# A Nanobody and a Phage Integrase SAM-like Domain: Changing the Interface Residue by Residue

The target is a phage integrase SAM-like domain-containing protein from Bacillales, and the sequence used here may be only one domain of it. Phage integrases cut and rejoin DNA, and domains of this kind typically help grip it.

Target sequence: MKMTHLWKLYEADKRILGFSPHTLKAYSLQFKVLVREIGNLNISEVTLDLLKEYLARQSERLKPNSMGHRIRFIRSLFRFAFEERHIANNPTTKLKEPKVAAPRLCMVKALSSGKCILQLNARSG

The binder is a nanobody, a single antibody domain that reaches its target mainly through three loops, CDR1, CDR2 and CDR3.

Starting nanobody sequence: QVQLVESGGGLVQPGGSLRLSCAASGFTLRSAGNYWVRQAPGKGPEWLSHMFSAGGNTKYTDSVKGRFTISRDNAKNTLYLQMNSLKPDDTAVYYCVAIRFSGGYVEYWGQGTQVTVSS

Here is the predicted structure of the unmutated complex.
């Protein structure tokens, strides 16, 4: 099922459970940002890595309190998907607020003699 | 082995266009966040553009927004940067970068390709 379909099921479920219209509006706005950024994916394609990537990009512009709200919403959405058996594994069980404001340089190409861009300064032809 | 190889750099006049390519091997670009980064002489790195691993919305720094376009061909496992309306200030080494977050933070970097814009 697509992310937007999951949202419709989630919204209906939380409305039945008595969530306030204000809370559901706030969640709807956070959902719209999530889908705008990562796309309207099949929910099975949403991995922990993708969610960390999304949250790392959001953390560049959001204060810690706002990041907490985003993390709580995402965990609630995918817990619902898991409990309702729409996904086999909950990708958010180890999700924590990312502390990276920008990616750090590292040397992965070293397995093939690669170099980090700034600290090595050497560029092999 | 993991490798990113940039190509398509060169000398171009102001107002010109270039398309940079980044061929990935040893992993799929769809499994990581994709970025273009440039470094001008005497300056720190500038992160220009981002595409999520799954695709989705693209991001640009203000200095290139509207002029540069990031795209990806998943079948060819290749990332592109279309650069239009080039300015002398765009002169830099351009790097393709792929970043994974799960299982530990990992950055893959290409060797870079030189872009020179001169009047």
């Amino acid at each position: 099922m697509k992310m937007t379909h999951l949202w419709k099921l989630y919204e209906a479920d939380k409305r039945i459970l008595g969530f306030s219209p204000h809370t559901l509006k706030a969640y709807s706005l956070q959902f719209k940002v999530l889908v705008r950024e990562i796309g309207n994916l099949n929910i099975s394609e949403v991995t922990l890595d993708l969610l960390k990537e999304y949250l790392a990009r959001q953390s560049e512009r959001l204060k810690p309190n706002s990041m907490g709200h985003r993390i709580r919403f995402i965990r609630s959405l995918f817990r619902f998907a898991f409990e309702e058996r729409h996904i086999a594994n909950n990708p958010t069980t180890k999700l924590k607020e990312p502390k990276v404001a920008a990616p750090r340089l590292c040397m992965v190409k070293a397995l093939s003699s690669g170099k980090c861009i700034l600290q090595l300064n050497a560029r092999s032809g | 082995q993991v490798q990113l190889v940039e190509s398509g750099g060169g000398l171009v006049q102001p107002g010109g266009s270039l398309r940079l390519s980044c061929a990935a091997s040893g992993f799929t670009l769809r499994s990581a966040g994709n970025y273009w980064v440039r470094q001008a002489p005497g300056k720190g790195p500038e992160w220009l553009s981002h595409m999520f691993s799954a695709g989705g919305n693209t991001k640009y720094t203000d200095s290139v927004k509207g002029r540069f376009t990031i795209s990806r061909d998943n079948a060819k496992n290749t990332l592109y940067l279309q650069m239009n309306s080039l300015k002398p200030d765009d002169t830099a080494v351009y790097y393709c970068v792929a970043i994974r977050f799960s299982g530990g933070y990992v950055e893959y970097w290409g060797q870079g390709t030189q872009v020179t814009v001169s009047s």

Both chains are numbered sequentially. The target surface of interest combines helical residues 36–38, 45–57 and nearby loops. It is chemically mixed: E37, E45, D49 and E53 are acidic, R36, K52 and R57 are basic, and I38, L41, L50, L105 and L118 are greasy. A binder here has to satisfy charge and cover hydrophobic surface together.

The structures and the binding outcomes below were computed, not measured. Each variant is compared with the baseline, the best design so far. The first baseline is the starting nanobody, whose placement on the target is too uncertain to assign contacts.

1. The first variant carries E to W at position 107, late in CDR3. It exchanges a negatively charged side chain for a large, neutral aromatic one. What E107 touches is unknown. The mutation is expected to reduce affinity, so the baseline stays. The variant's placement is also unreliable, so contacts cannot explain the result; loss of the negative charge is one possible reason.

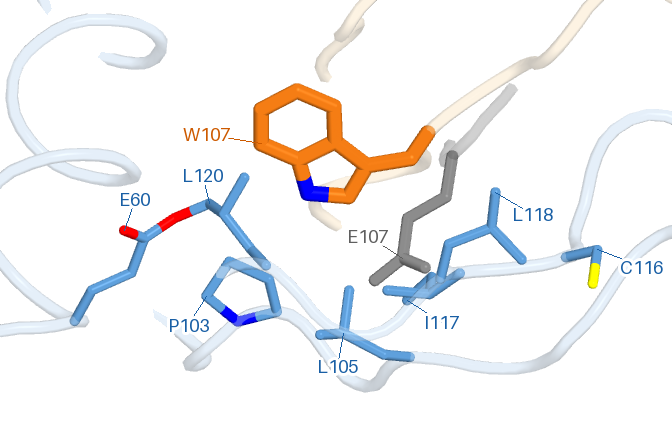
Close-up of E107W, with the old side chain gray, the new one orange and target residues, including L105, L118 and L120, blue. Only one of the repeated predictions is pictured each time, with dashes for its possible hydrogen bonds; the discussion ignores those that don't recur across predictions.

2. Next comes F to K at position 101, in the middle of CDR3. Phenylalanine offers a flat, greasy ring; lysine offers a flexible chain with a positive charge. The old residue's contacts are again unresolved. In silico, the variant underperforms the baseline, which is kept. No dependable contacts emerge for K101, but losing the aromatic ring may be what costs it.

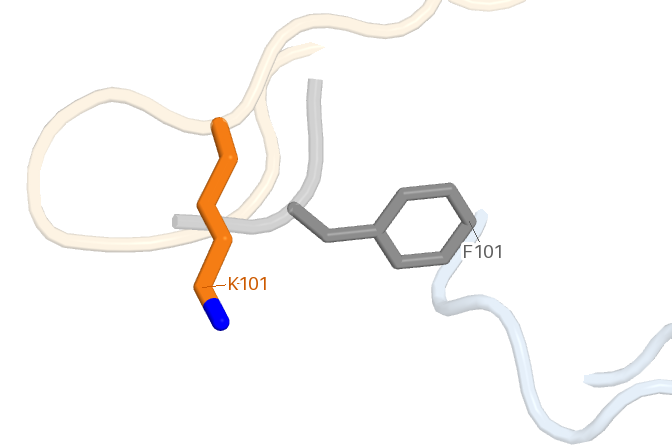
Close-up of F101K, with the old binder laid onto the new pose and no target residue close enough to be drawn.

3. In CDR2, F to V at position 52 keeps the side chain hydrophobic but makes it smaller and removes its ring. The baseline gives no trustworthy partner for F52. This mutation is predicted to be harmful, and F52 remains. The new placement is no clearer, though valine's smaller surface is a plausible reason.

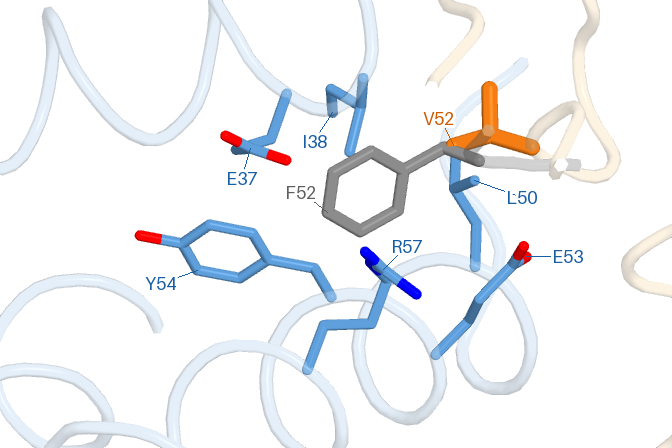
Close-up of F52V, with target residues including E37, I38, L50, E53 and R57.

4. Two mutations arrive together: S to N at position 53 in CDR2, and Y to V at position 105 in CDR3. The first enlarges a small polar side chain; the second replaces a polar-edged aromatic ring with a compact greasy group. Neither old residue has assignable contacts. The pair is predicted to be damaging and is not carried forward. With no reliable pose, the loss cannot be divided between them.

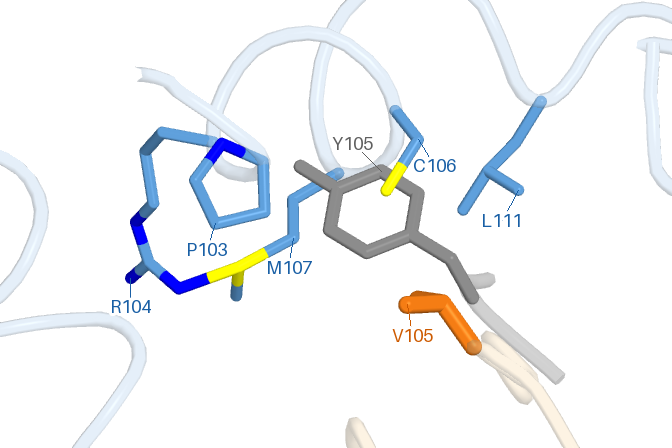
Close-up of Y105V, with target residues P103, R104, C106, M107 and L111.

5. Another pair changes neighbours in CDR2: F to L at position 52 and S to Y at position 53. The ring disappears from one position and a larger one appears next door. The starting contacts remain unknown. Together, these mutations are expected to reduce affinity, leaving the baseline unchanged. The ring may not be transferable between these positions, but the uncertain pose cannot show which mutation matters more.

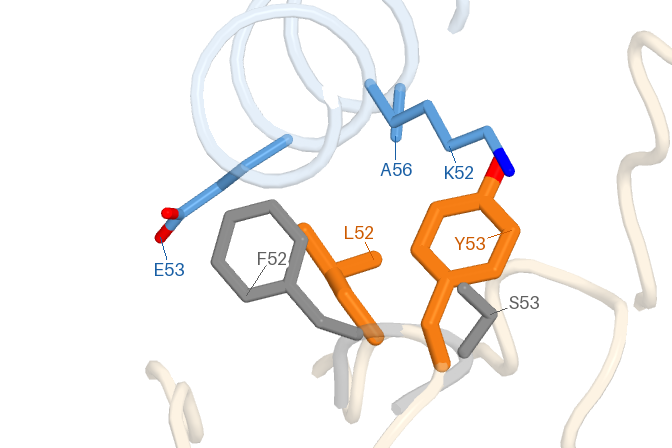
Close-up of F52L and S53Y, with the old binder laid onto the new pose and target residues K52, E53 and A56.

6. G to W at position 56 puts the largest natural side chain where CDR2 has none. Glycine also gives a loop unusual flexibility. No contact can be assigned to G56 beforehand. The variant underperforms in silico, and the baseline holds. W56 has no dependable contacts either; its bulk may be hard to accommodate.

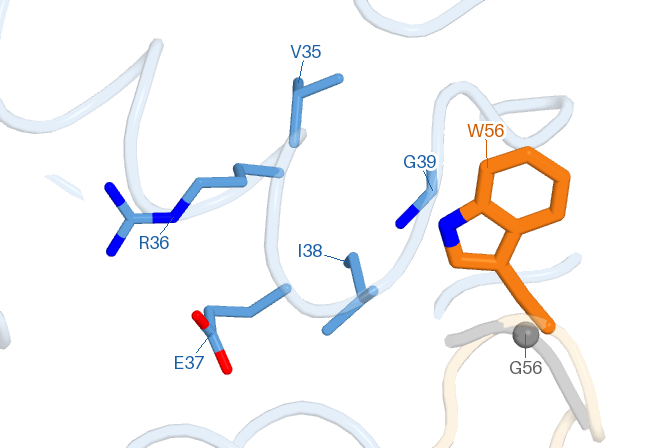
Close-up of G56W, with the old binder laid onto the new pose and target residues V35 to G39.

7. Position 107 returns with E to D, which keeps the negative charge on a shorter side chain. The partners of E107 are still unresolved. This mutation is predicted to be harmless: the variant ranks about level with the baseline, so E107 is retained. Contacts remain unclear, but the result is consistent with charge mattering more than exact length here.

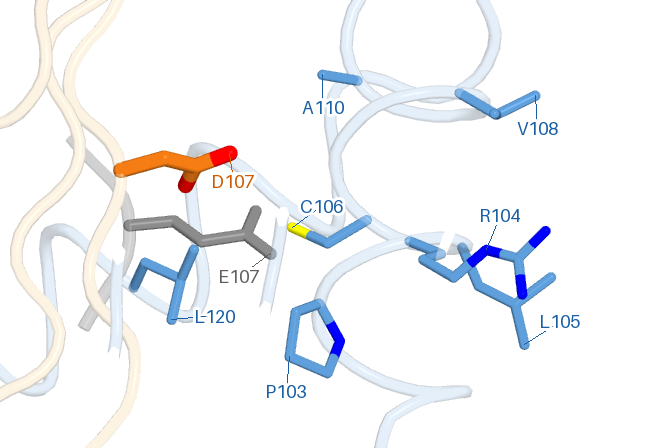
Close-up of E107D, with target residues including R104, L105, C106 and L120.

8. At position 54 in CDR2, A to V adds a little hydrophobic bulk. A54 has no assignable contact in the baseline. The mutation is predicted to be strongly advantageous, a large gain, and the variant becomes the new baseline. V54 now lies against the target's L50 and E45. Valine probably covers greasy surface that alanine is too small to fill.

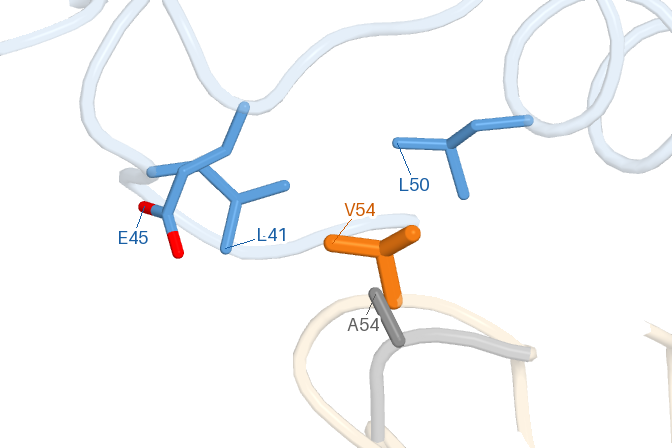
Close-up of A54V, with the old binder laid onto the new pose and target residues L41, E45 and L50.

9. The next variant combines Y to H at position 35 in CDR1 with F to V at position 101 in CDR3. In the baseline, Y35 only grazes E53, while F101 rests against K52, E53 and A56. The pair is expected to reduce affinity and is set aside. The pose moves: H35 meets M107, but V101 keeps only K52. Framework residues P45 and W47 gain contacts with L111 and R57, without rescuing the prediction. Valine's smaller surface may contribute, though the two effects are not separated.

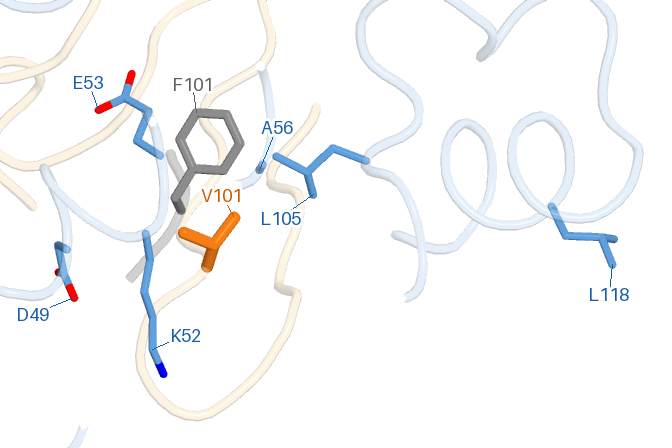
Close-up of F101V, with target residues including D49, K52, E53 and A56.

10. S to R at position 53 exchanges a small polar residue for a long, positively charged one. In the baseline, S53 hydrogen-bonds to E53 of the target through both its backbone and its side chain. Although arginine's charge is opposite to that of E53, the mutation is predicted to be severely damaging, and S53 stays. No reliable placement remains for R53. Its size may disrupt the close fit that serine allows.

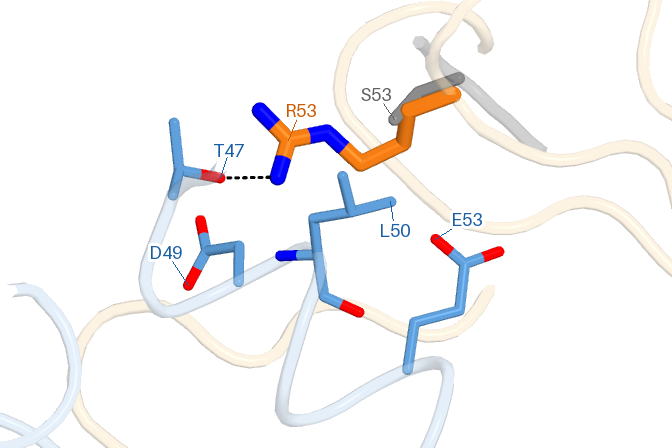
Close-up of S53R, with target residues T47, D49, L50 and E53.

11. In CDR3, Y to R at position 105 replaces an aromatic ring with a long positive side chain. Y105 rests against L118 in the baseline. The variant outperforms that baseline in silico by a clear margin and replaces it. Yet R105 merely brushes A56 and L105, the pose shifts, and the backbone hydrogen bond from S102 to D49 disappears. These contacts do not explain the gain.

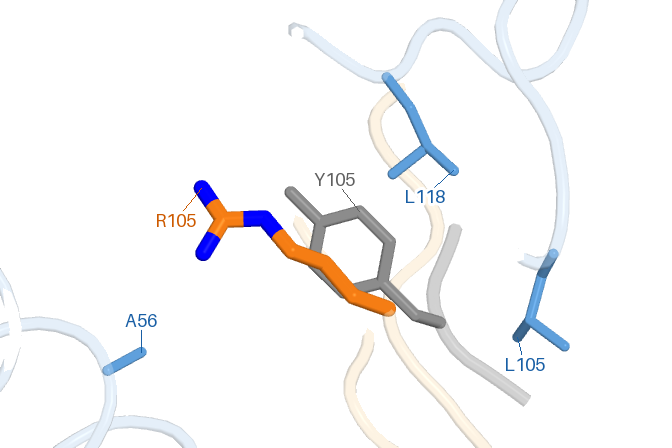
Close-up of Y105R, with the old binder laid onto the new pose and target residues A56, L105 and L118.

12. Two CDR3 mutations follow: I to E at position 99, adding negative charge, and V to M at position 106, adding a longer greasy chain. Neither old residue has a steady target contact. Together they are expected to enhance affinity, and the variant becomes the baseline. E99 forms a salt bridge with R57, despite sitting near the like-charged E53; M106 only skims R123 and S124. As the pose shifts, R30 pairs with E45, Y35 hydrogen-bonds to R57, and H50 rests against R57, while F52 and K59 leave R57. Better charge pairing is a likely reason, but the separate contributions are unknown.

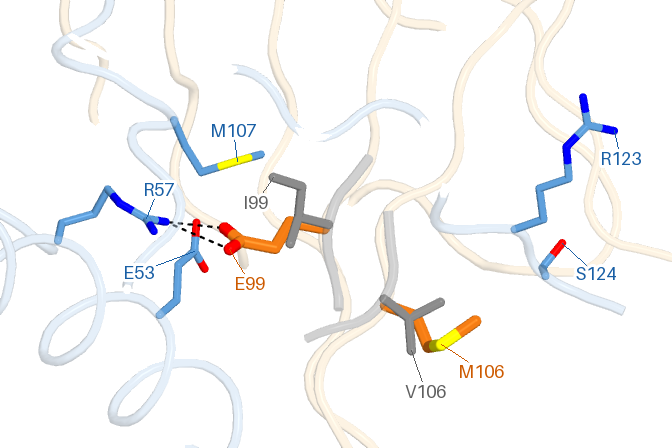
Close-up of I99E and V106M, with the old binder laid onto the new pose and target residues E53, R57, M107, R123 and S124.

13. This variant joins V to W at position 54 in CDR2 with S to Y at position 102 in CDR3. V54 lies against L41, E45 and L50, while S102 hydrogen-bonds to D49. The combination is predicted to be highly damaging, and the baseline stands. W54 is left grazing T47, Y102 has no steady partner, and the shifted pose loses the R30–E45 salt bridge. Both replacements may be too bulky, but their shares cannot be separated.

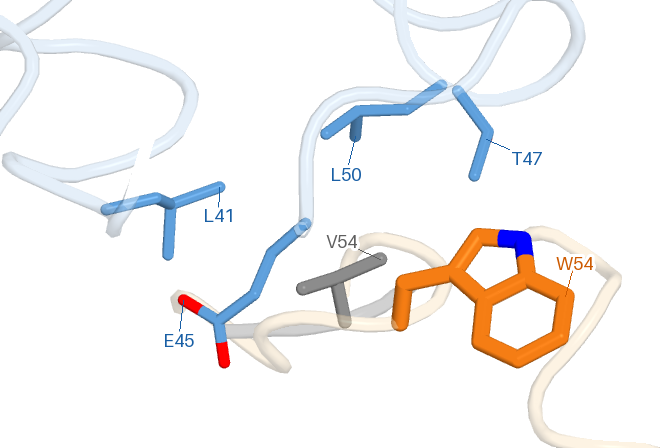
Close-up of V54W, with target residues L41, E45, T47 and L50.

14. Here M to V at position 106 is paired with Y to G at position 108, both late in CDR3. M106 skims R123 and S124; Y108 rests against S124. The variant falls far below the baseline in silico and is dropped. V106 finds L120 and F52 gains L50, but G108 only brushes L118 and the R30–E45 salt bridge is lost as the pose shifts. Removing the tyrosine side chain may hurt, though the pairing prevents a firm assignment.

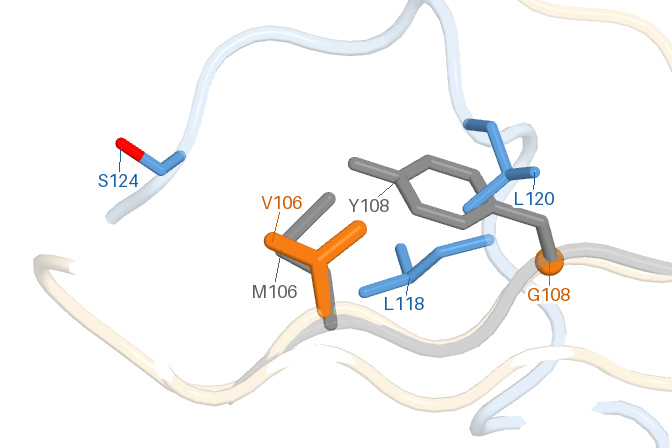
Close-up of M106V and Y108G, with the old binder laid onto the new pose and target residues L118, L120 and S124.

15. S to G at position 102 removes a small polar side chain from CDR3. In the baseline, that side chain hydrogen-bonds to D49. The mutation is predicted to be harmful, so S102 is kept. G102 still comes near D49 but only lightly, and the pose shifts. The missing hydrogen bond is the likely reason.

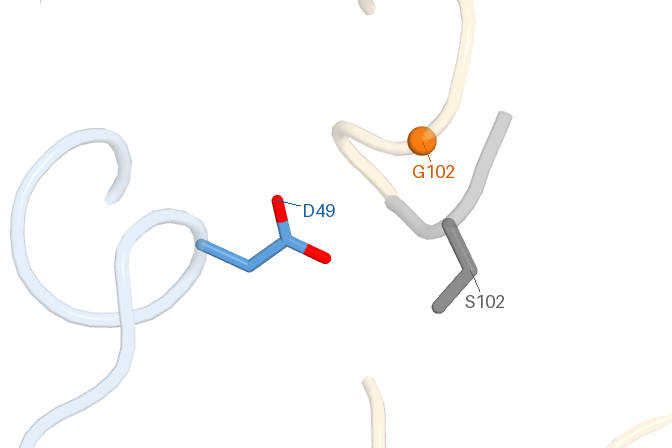
Close-up of S102G, with target residue D49.

16. Y to F at position 35 in CDR1 keeps the aromatic ring and removes only its hydroxyl group. Y35 hydrogen-bonds to R57 in the baseline. The variant is expected to reduce affinity, and the baseline is unchanged. F35 still rests against R57, but the hydrogen bond is gone and the pose shifts. Ring contact alone probably does not replace that polar interaction.

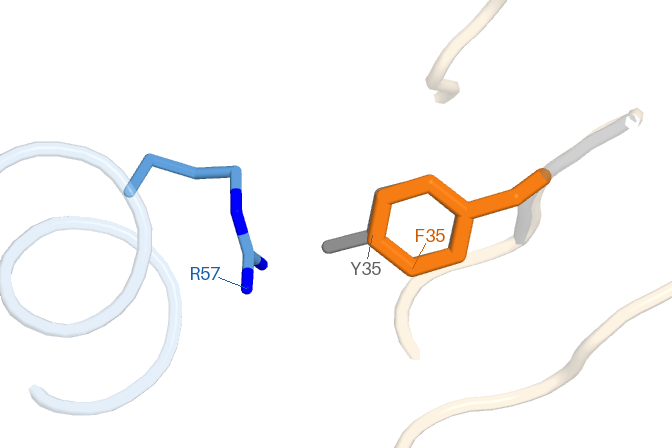
Close-up of Y35F, with the old binder laid onto the new pose and target residue R57.

The overall best design is therefore the variant from paragraph 12. It carries A54V, I99E, Y105R and V106M, is predicted to bind far better than the starting nanobody, and has a confidently modelled interface.

Final nanobody sequence: QVQLVESGGGLVQPGGSLRLSCAASGFTLRSAGNYWVRQAPGKGPEWLSHMFSVGGNTKYTDSVKGRFTISRDNAKNTLYLQMNSLKPDDTAVYYCVAERFSGGRMEYWGQGTQVTVSS

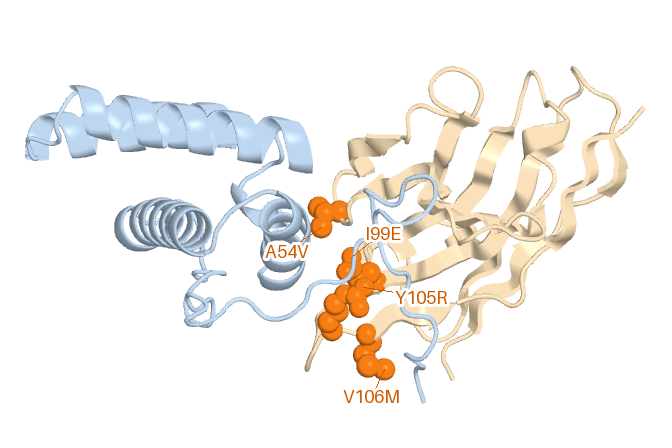
The whole final complex, with the target pale blue, the binder pale orange and the side chains that differ from the start shown as orange spheres.

For this target, the predictions favor a CDR2 that combines close fit with hydrophobic cover. Position 54 wants a modest greasy side chain: valine reaches L41, E45 and L50, while tryptophan fares badly, albeit alongside another mutation. Position 53 favors small, polar serine beside E53; arginine is the clearest warning. Position 52 favors phenylalanine, which covers E37, I38, E53 and Y54. Tryptophan at position 56 is best avoided.

In CDR3, the predictions favor an aromatic ring at position 101, against D49, K52, E53 and A56, and serine at position 102 to hydrogen-bond with D49. Arginine is favored at position 105, for reasons the contacts leave open. Glutamate at 99 and methionine at 106 help as a pair, with the E99–R57 salt bridge the clearest new link. An acidic residue is favored at 107, though it makes no listed contact in the final interface.

Around them, Y35 appears to need its hydroxyl group for R57, and R30 and K59 offer positive charge to E45 and E37. The predictions favor matching these charges while keeping the greasy contacts, and avoiding bulk where a small residue already fits.